Nanobody substitutions against a Paenibacillus DUF4037 protein

The target is a DUF4037 domain-containing protein from Paenibacillus: MDAIKGKYLDLQLTLDWMRHPLKRGDIIATSLHCATIVRELCQLSYLLDGKSYPHDKWLSAYLSTTRFGRLQEQRIRDYMRTIPNGEPITPHLELSEYPCYQQAWELIDQSIQFIREAYGNYPWLDEWYLYG

The starting nanobody, numbered sequentially rather than by an antibody scheme: QVQLQESGGGLVQPGGSLRLSCAASGSDVSLLIVGWYRQAPGKQREQVATIESGGRTNYADSVKGRFTISRDNAKNTVYLQMNSLKPEDTAVYYCNALDFLGPGDIYNSWGQGTQVTVSS

Predicted starting complex, target first:
């Protein structure tokens, strides 16, 4: 449970930290946070099965063998298409208007639902900002 | 550093409504996690409602369905609409803002509070 909580909080914090570079149109910083979100979602998928996650170079190799990965791998791959690729980011939009923010937020929401169903309801799921 | 100023408190009859405002300065409210907390005399401060940067909201069970938190980015202000007020809602209401800048780099700011009194 502690490893699951820690990775879940990492995901929430990484998404939240991304709001600053995203709103100012910082392509490099935003892309780095998006890549970190992908890595952390993959890592969480192994932890949700009670497993250690492998080194970064192997994270995707067995992702579909995990319960969460089987459910969400395609959505994680689809998310990667929203990562800024050098095109300008329009600054100062609402966060939900950026696909790289909104789709990550939706994937985290799926992890919340999975944790509730598999492990139970915990205060840090909704109130992550108090634990961060 | 963000500064927060609450307003809109007052005396209201049971069943009535009030709208609290939390005006932020020094930072864009859409970058903050903003919450309303309340403290009645002799009680611990408790969370009432929170709105995240991305718009996700969370409410205490005691206020669900009666209170609504919202944000107006153009006015840099967060609101708490309080309907169907009860005597137990009587408290000083505080606005709180969290700004997560990075690992170990968190700014936590509080307003001075606004009194809400629901007279029975």
């Amino acid at each position: 449970m502690d490893a699951i909580k820690g990775k879940y909080l990492d995901l929430q914090l990484t998404l939240d930290w991304m709001r600053h570079p995203l709103k100012r149109g910082d392509i490099i910083a935003t892309s780095l946070h998006c890549a970190t979100i992908v890595r952390e979602l993959c890592q969480l998928s192994y932890l949700l099965d009670g497993k250690s996650y492998p080194h970064d170079k192997w994270l995707s190799a067995y992702l579909s063998t995990t319960r969460f990965g089987r459910l969400q791998e395609q959505r994680i791959r689809d998310y990667m298409r929203t990562i800024p690729n050098g095109e300008p980011i329009t600054p100062h939009l609402e966060l939900s208007e950026y696909p790289c923010y909104q789709q990550a937020w939706e994937l985290i929401d799926q992890s919340i639902q999975f944790i509730r169903e598999a492990y139970g309801n915990y205060p840090w799921l909704d109130e992550w900002y108090l634990y961060g | 550093q963000v500064q927060l100023q609450e307003s809109g408190g007052g005396l209201v009859q049971p069943g009535g409504s009030l709208r609290l405002s939390c005006a932020a300065s020094g930072s864009d409210v859409s970058l903050l996690i903003v919450g309303w907390y309340r403290q009645a005399p002799g009680k611990q401060r408790e969370q009432v409602a929170t709105i995240e940067s991305g718009g996700r909201t969370n409410y205490a069970d005691s206020v669900k369905g009666r209170f609504t938190i919202s944000r107006d980015n153009a006015k840099n202000t967060v609101y708490l609409q309080m309907n169907s007020l009860k005597p137990e809602d009587t408290a000083v209401y505080y606005c709180n803002a969290l700004d997560f800048l990075g690992p170990g780099d968190i700014y936590n700011s509080w307003g001075q509070g606004t009194q809400v009194t629901v007279s029975s």

All structures here are computed, as is every verdict on whether binding rises, falls or holds; nothing was measured.

1. What do T50→M and E52→R do in CDR2, where T50 hydrogen-bonds to and lies against target Y129, and E52 does likewise with target W128? The variant is predicted to bind much more weakly, with no reliable pose, so the starting design remains the parent sequence. Losing the threonine hydroxyl and reversing a charge may both disturb the fit around these rings.

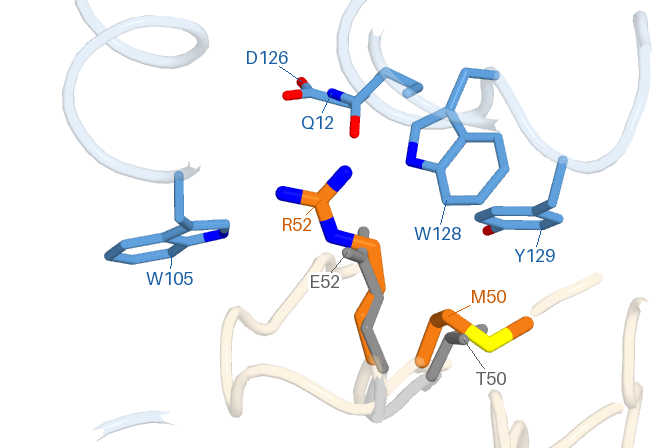
E52→R and T50→M near target W128 and Y129, with old side chains gray, new ones orange and target residues blue. Throughout, dashed lines are the polar contacts of just the one model drawn; the text goes by what most predictions agree on, which may be fewer bonds.

2. S30 hydrogen-bonds to target K23, I33 rests on W128 and Y129, G54 grazes L95 and Y101, and L101 leans on H20. How do S30→V, I33→M, G54→I and L101→V fare? Predicted binding is far worse, and the set is dropped. No trustworthy complex emerges, though valine cannot keep serine's hydrogen bond and isoleucine may crowd the space glycine leaves.

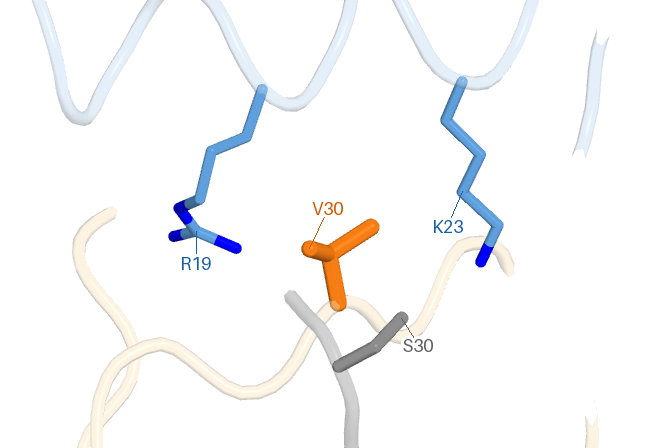
S30→V with target R19 and K23.

3. What follows from L31→W, S53→R and N58→I? L31 nestles against target R19 and K23, S53 brushes D16, R19 and L95, and N58 skims D126, E127 and Y129. This design is predicted to bind far more weakly and is discarded. W31 spreads onto target L22 and L95, I58 meets D126, and R53 forms a salt bridge with D16 but sits near the like-charged R19. Binder T50 loses target Y129 and binder D99 loses its bond to H20, suggesting that the added bulk displaces useful contacts.

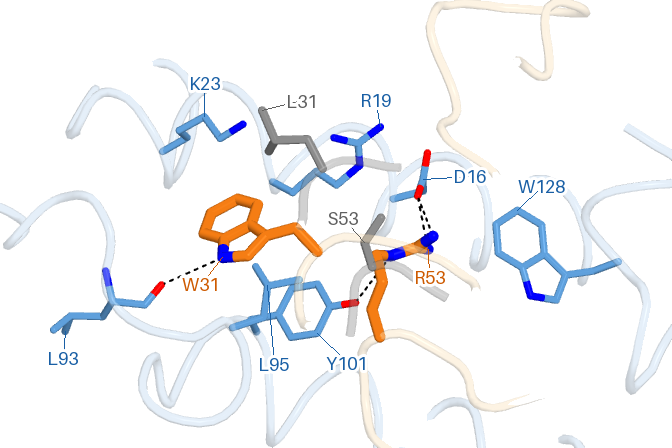
L31→W and S53→R among target D16, R19, K23 and L95.

4. With E52 bonded to target W128, N58 at the edge of D126, E127 and Y129, and G102 just reaching W17, what do E52→T, N58→Y and G102→E bring? The variant is predicted to bind more tightly and becomes the parent sequence. T52 settles against target Y129, Y58 lies on E127, E102 only grazes W17, and binder S53 gains a hydrogen bond to D16. Removing a negative charge near the acidic D126 and E127 may help, though no substitution is tested alone.

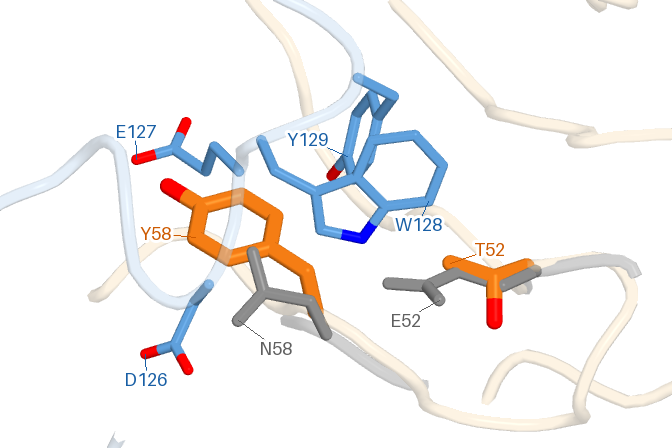
E52→T and N58→Y beside target D126, E127, W128 and Y129.

5. Do Y107→D and N108→D matter, at CDR3 positions with no lasting target contact? The pair is predicted to bind about as well as the parent sequence, which stays in place. Neither aspartate engages the target, which probably explains the tolerance.

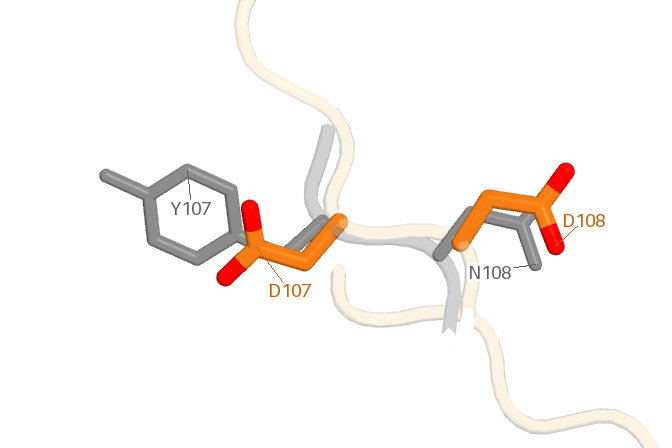
Y107→D and N108→D, with no target residue near enough to draw.

6. D28 only brushes target K23, while V29 and N108 make no steady contact. What is the effect of D28→E, V29→I and N108→D? The design is predicted to bind worse and is set aside. None of the new side chains holds onto the target, so contacts offer little explanation.

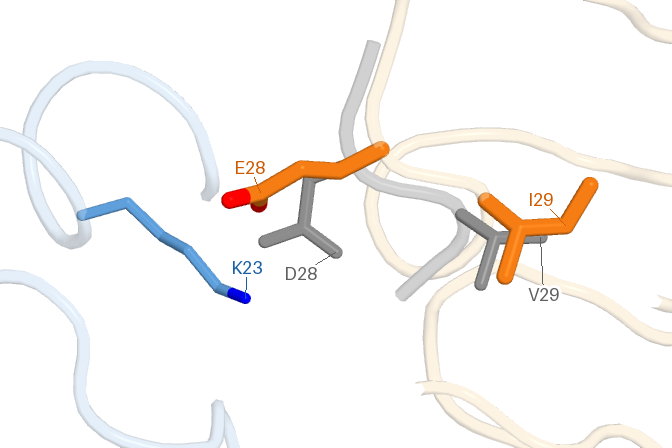
D28→E and V29→I with target K23.

7. How do V29→I, L31→Q and I106→R perform, given that only L31 engages the target, bonding through its backbone to R19 and resting on R19 and K23? Weaker binding is predicted, and the parent sequence stands. Q31 keeps the backbone bond and K23 but no longer lies against R19, while R106 bonds to the backbone of target Y129. V29→I is shared with round 6 and might distort CDR1, but it is never isolated.

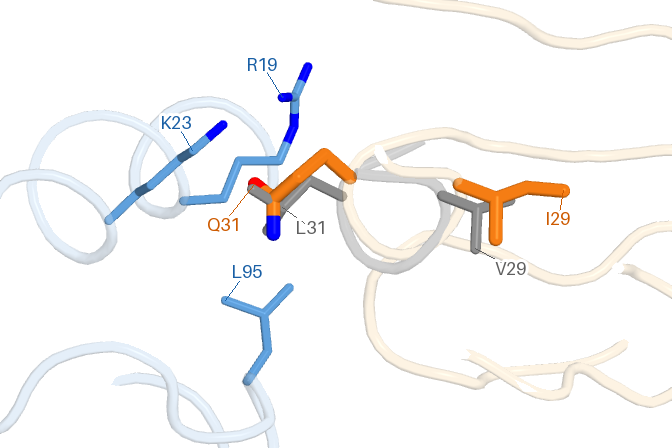
L31→Q and V29→I near target R19, K23 and L95.

8. T50 lies against target Y129, S53 bonds to D16, G54 skims L95, Y101 and W105, and F100 sits among L13, W128 and Y129. What comes of T50→S, S53→D, G54→P and F100→Y? The variant is predicted to bind much worse, lacks a dependable pose and is dropped. Plausibly, D53 repels target D16, proline strains CDR2, or the tyrosine hydroxyl suits the hydrophobic pocket poorly.

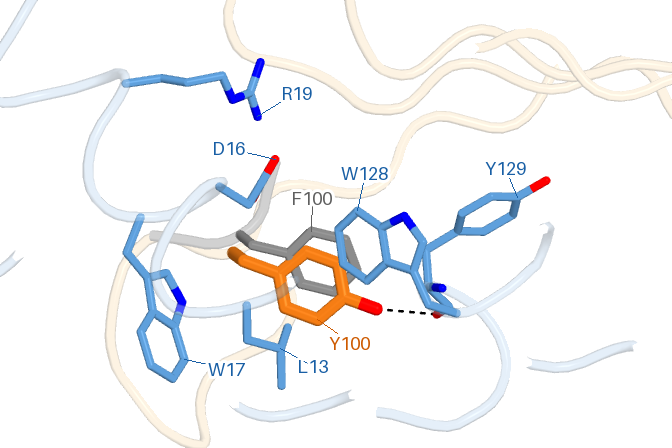
F100→Y among target L13, W128 and Y129.

9. What about S30→V, L31→W, S53→D and R56→N? S30 grazes target L95, L31 rests on R19 and K23, S53 bonds to D16, and R56 lies on W105 while pairing with D109. Modelled binding is far weaker, so none is kept. No convincing pose is found, but asparagine cannot form arginine's salt bridge, and D53 would again face an acid.

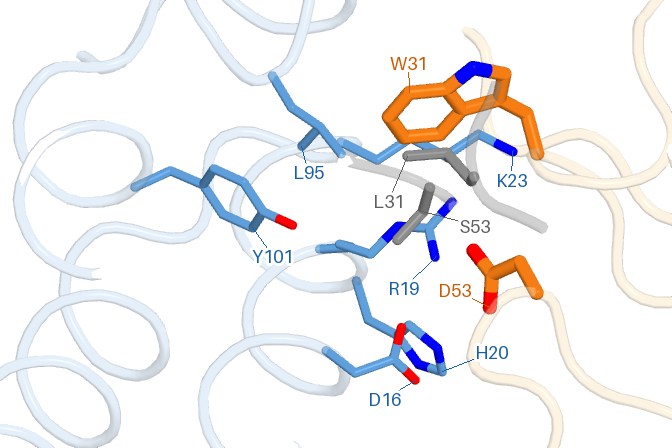
L31→W and S53→D near target D16, R19 and K23.

10. L31 still rests on target R19 and K23, and Y107 has no steady partner. How does L31→Q fare with Y107→D? This pair is predicted to bind better and enters the parent sequence. Q31 keeps its backbone bond to target R19 and adds a side-chain one, while binder F100 gains a backbone bond to H20. The amide may suit arginine, although it made no such bond in round 7, so any benefit seems to depend on context.

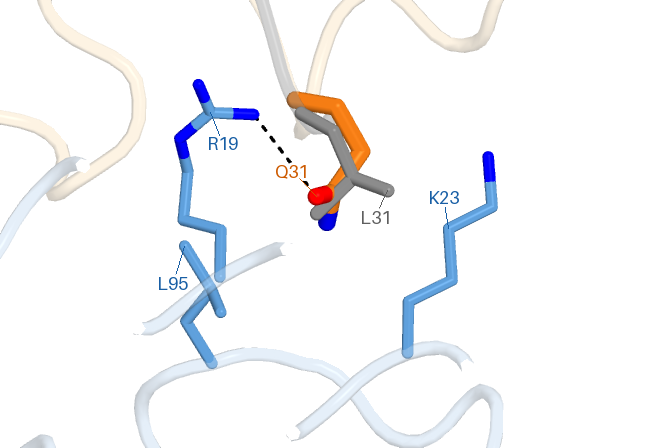
L31→Q beside target R19, K23 and L95.

11. What do D28→E, P103→Y, I106→R and N108→D do, when P103 lies on target W17, I106 just reaches G132, and the others have no steady contact? The variant is predicted to bind more tightly, and all four are carried forward. Of the new residues, only R106 meets the target, brushing Y129. Elsewhere, binder Q31 settles on target R19, L101 bonds through its backbone to W17, and E102 lies against H20. Removing proline may let CDR3 seat differently, but the credit cannot be divided.

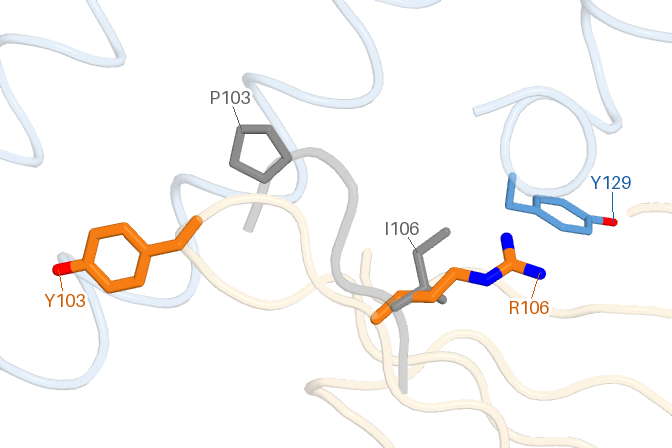
P103→Y and I106→R with target Y129, the earlier binder overlaid on the variant's pose.

12. Q31 bonds to target R19, I33 rests on W128 and Y129, T50 bonds to Y129, and D99 forms a salt bridge with R19. What happens with Q31→W, I33→K, T50→S and D99→S? Predicted binding falls sharply, no reliable pose remains, and the parent sequence is retained. Likely costs include weakening the hold on R19 and placing a charge where isoleucine covered aromatic rings.

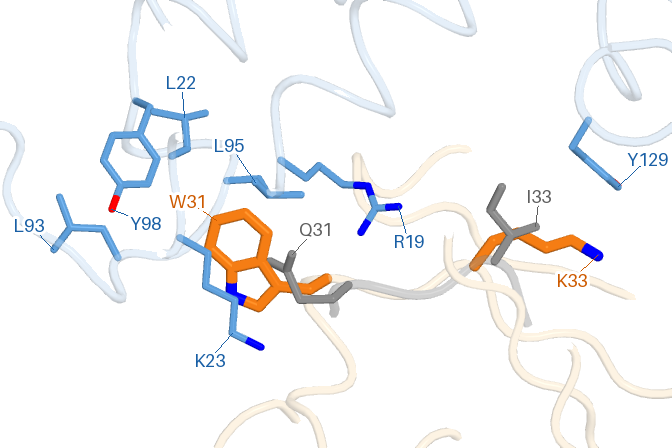
Q31→W and I33→K near target R19, K23 and Y129.

13. How do T50→M, S53→Y, R56→W and F100→L fare? The old residues hold, respectively, target Y129; D16; W105, I112 and D109; and the pocket of L13, W128 and Y129. The design is predicted to bind far worse and is not kept. It cannot be placed with confidence, but tryptophan forfeits the salt bridge to D109, and leucine may underfill the pocket.

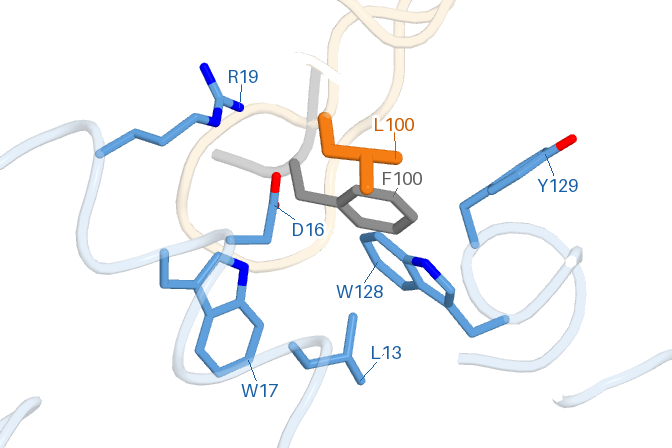
F100→L among target L13, W128 and Y129.

14. S53 bonds to target D16, E102 lies on H20 and pairs with R24, and R106 brushes Y129. What results from S53→I, E102→R and R106→V? Much weaker binding is predicted, with no credible pose, and the set is discarded. Isoleucine cannot replace the serine hydroxyl, and R102 would presumably repel target R24.

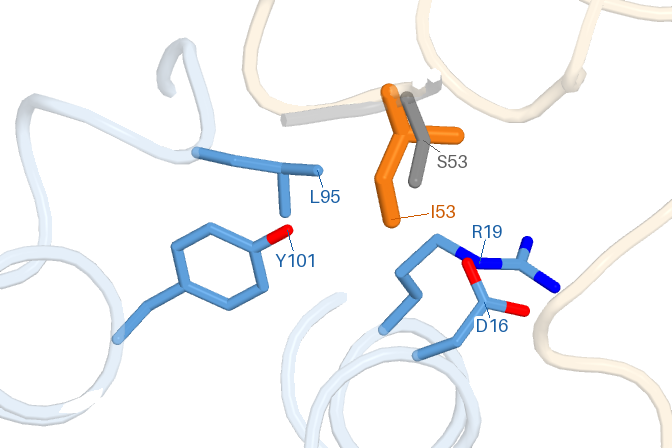
S53→I near target D16 and R19, the variant overlaid on the earlier design's pose.

15. What if Q31→L, T52→E and Y103→P restore the starting residues, where Q31 bonds to target R19, T52 rests on Y129 and Y103 has no steady contact? The variant is predicted to bind more weakly, leaving the parent sequence unchanged. L31 lies on target R19, H20 and K23, E52 bonds to W128, P103 returns to W17, and binder R71 pairs with E94. However, the side-chain bond to R19, binder R56's salt bridge and the CDR3 backbone bonds to target H20 and W17 disappear, and these losses seem to outweigh the gains.

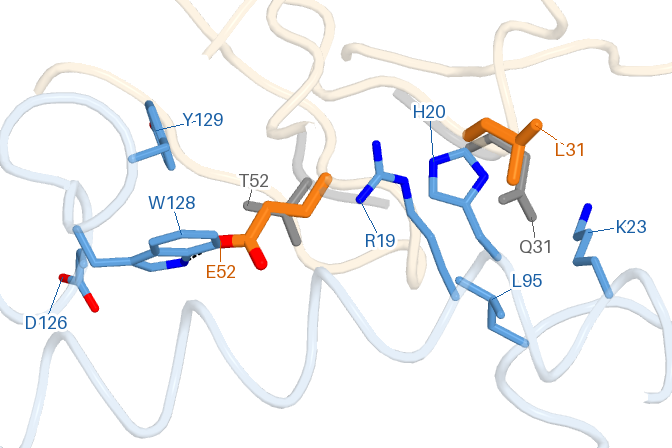
Q31→L and T52→E with target R19, K23, W128 and Y129.

16. T52 rests on target Y129, S53 bonds to D16, and the backbone of L101 bonds to W17. What do T52→H, S53→I and L101→I do? The design is predicted to bind much worse, has no dependable pose and is dropped. Every replacement of S53 appears in a far weaker variant, suggesting a need for a small hydroxyl side chain, though other substitutions always accompany it.

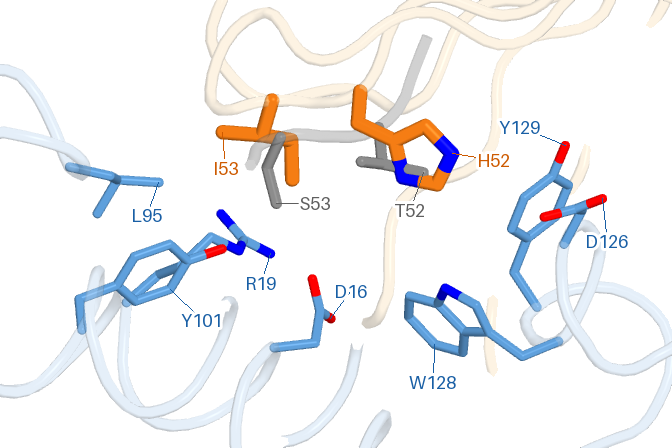
S53→I and T52→H near target D16, W128 and Y129.

The best design comes from round 11, combines its substitutions with those of rounds 4 and 10, and is predicted to bind far better than the start: QVQLQESGGGLVQPGGSLRLSCAASGSEVSQLIVGWYRQAPGKQREQVATITSGGRTYYADSVKGRFTISRDNAKNTVYLQMNSLKPEDTAVYYCNALDFLEYGDRDDSWGQGTQVTVSS

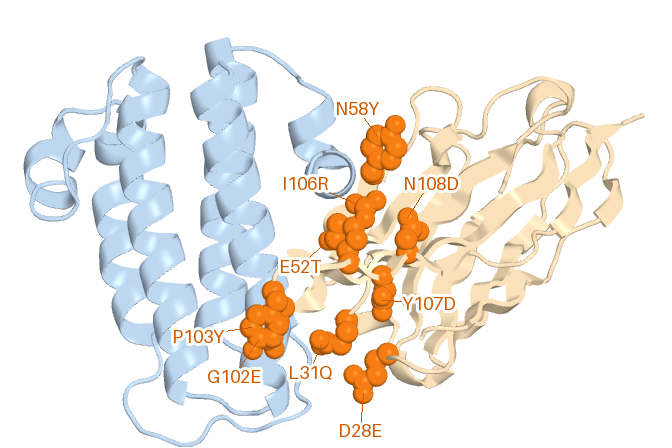
The final complex, with the target pale blue, the binder pale orange and side chains that differ from the start as orange spheres.

The predictions favor a binder that covers target W128 and Y129 with hydrophobic I33 and F100, the latter also reaching L13. Around Y129, they favor L98, compact T50 and T52, and a hydrogen bond from framework Q47, with Y58 lying on neighboring E127.

Around these rings, they favor matched polar partners: binder Q31 and D99 for target R19, E102 for R24, small S53 for D16, N73 for E94, and R56 for D109, with its long side chain against W105 and I112. The binder backbone at 100 and 101 bonds to target R19, H20 and W17, while positions 107 and 108 appear to tolerate aspartate.

Since substitutions always come in groups, the cautions are inferences. The predictions disfavor tryptophan at 31, bulk or charge at 53, replacing T50, G54 or F100, and removing or reversing the charges at 56, 99 and 102.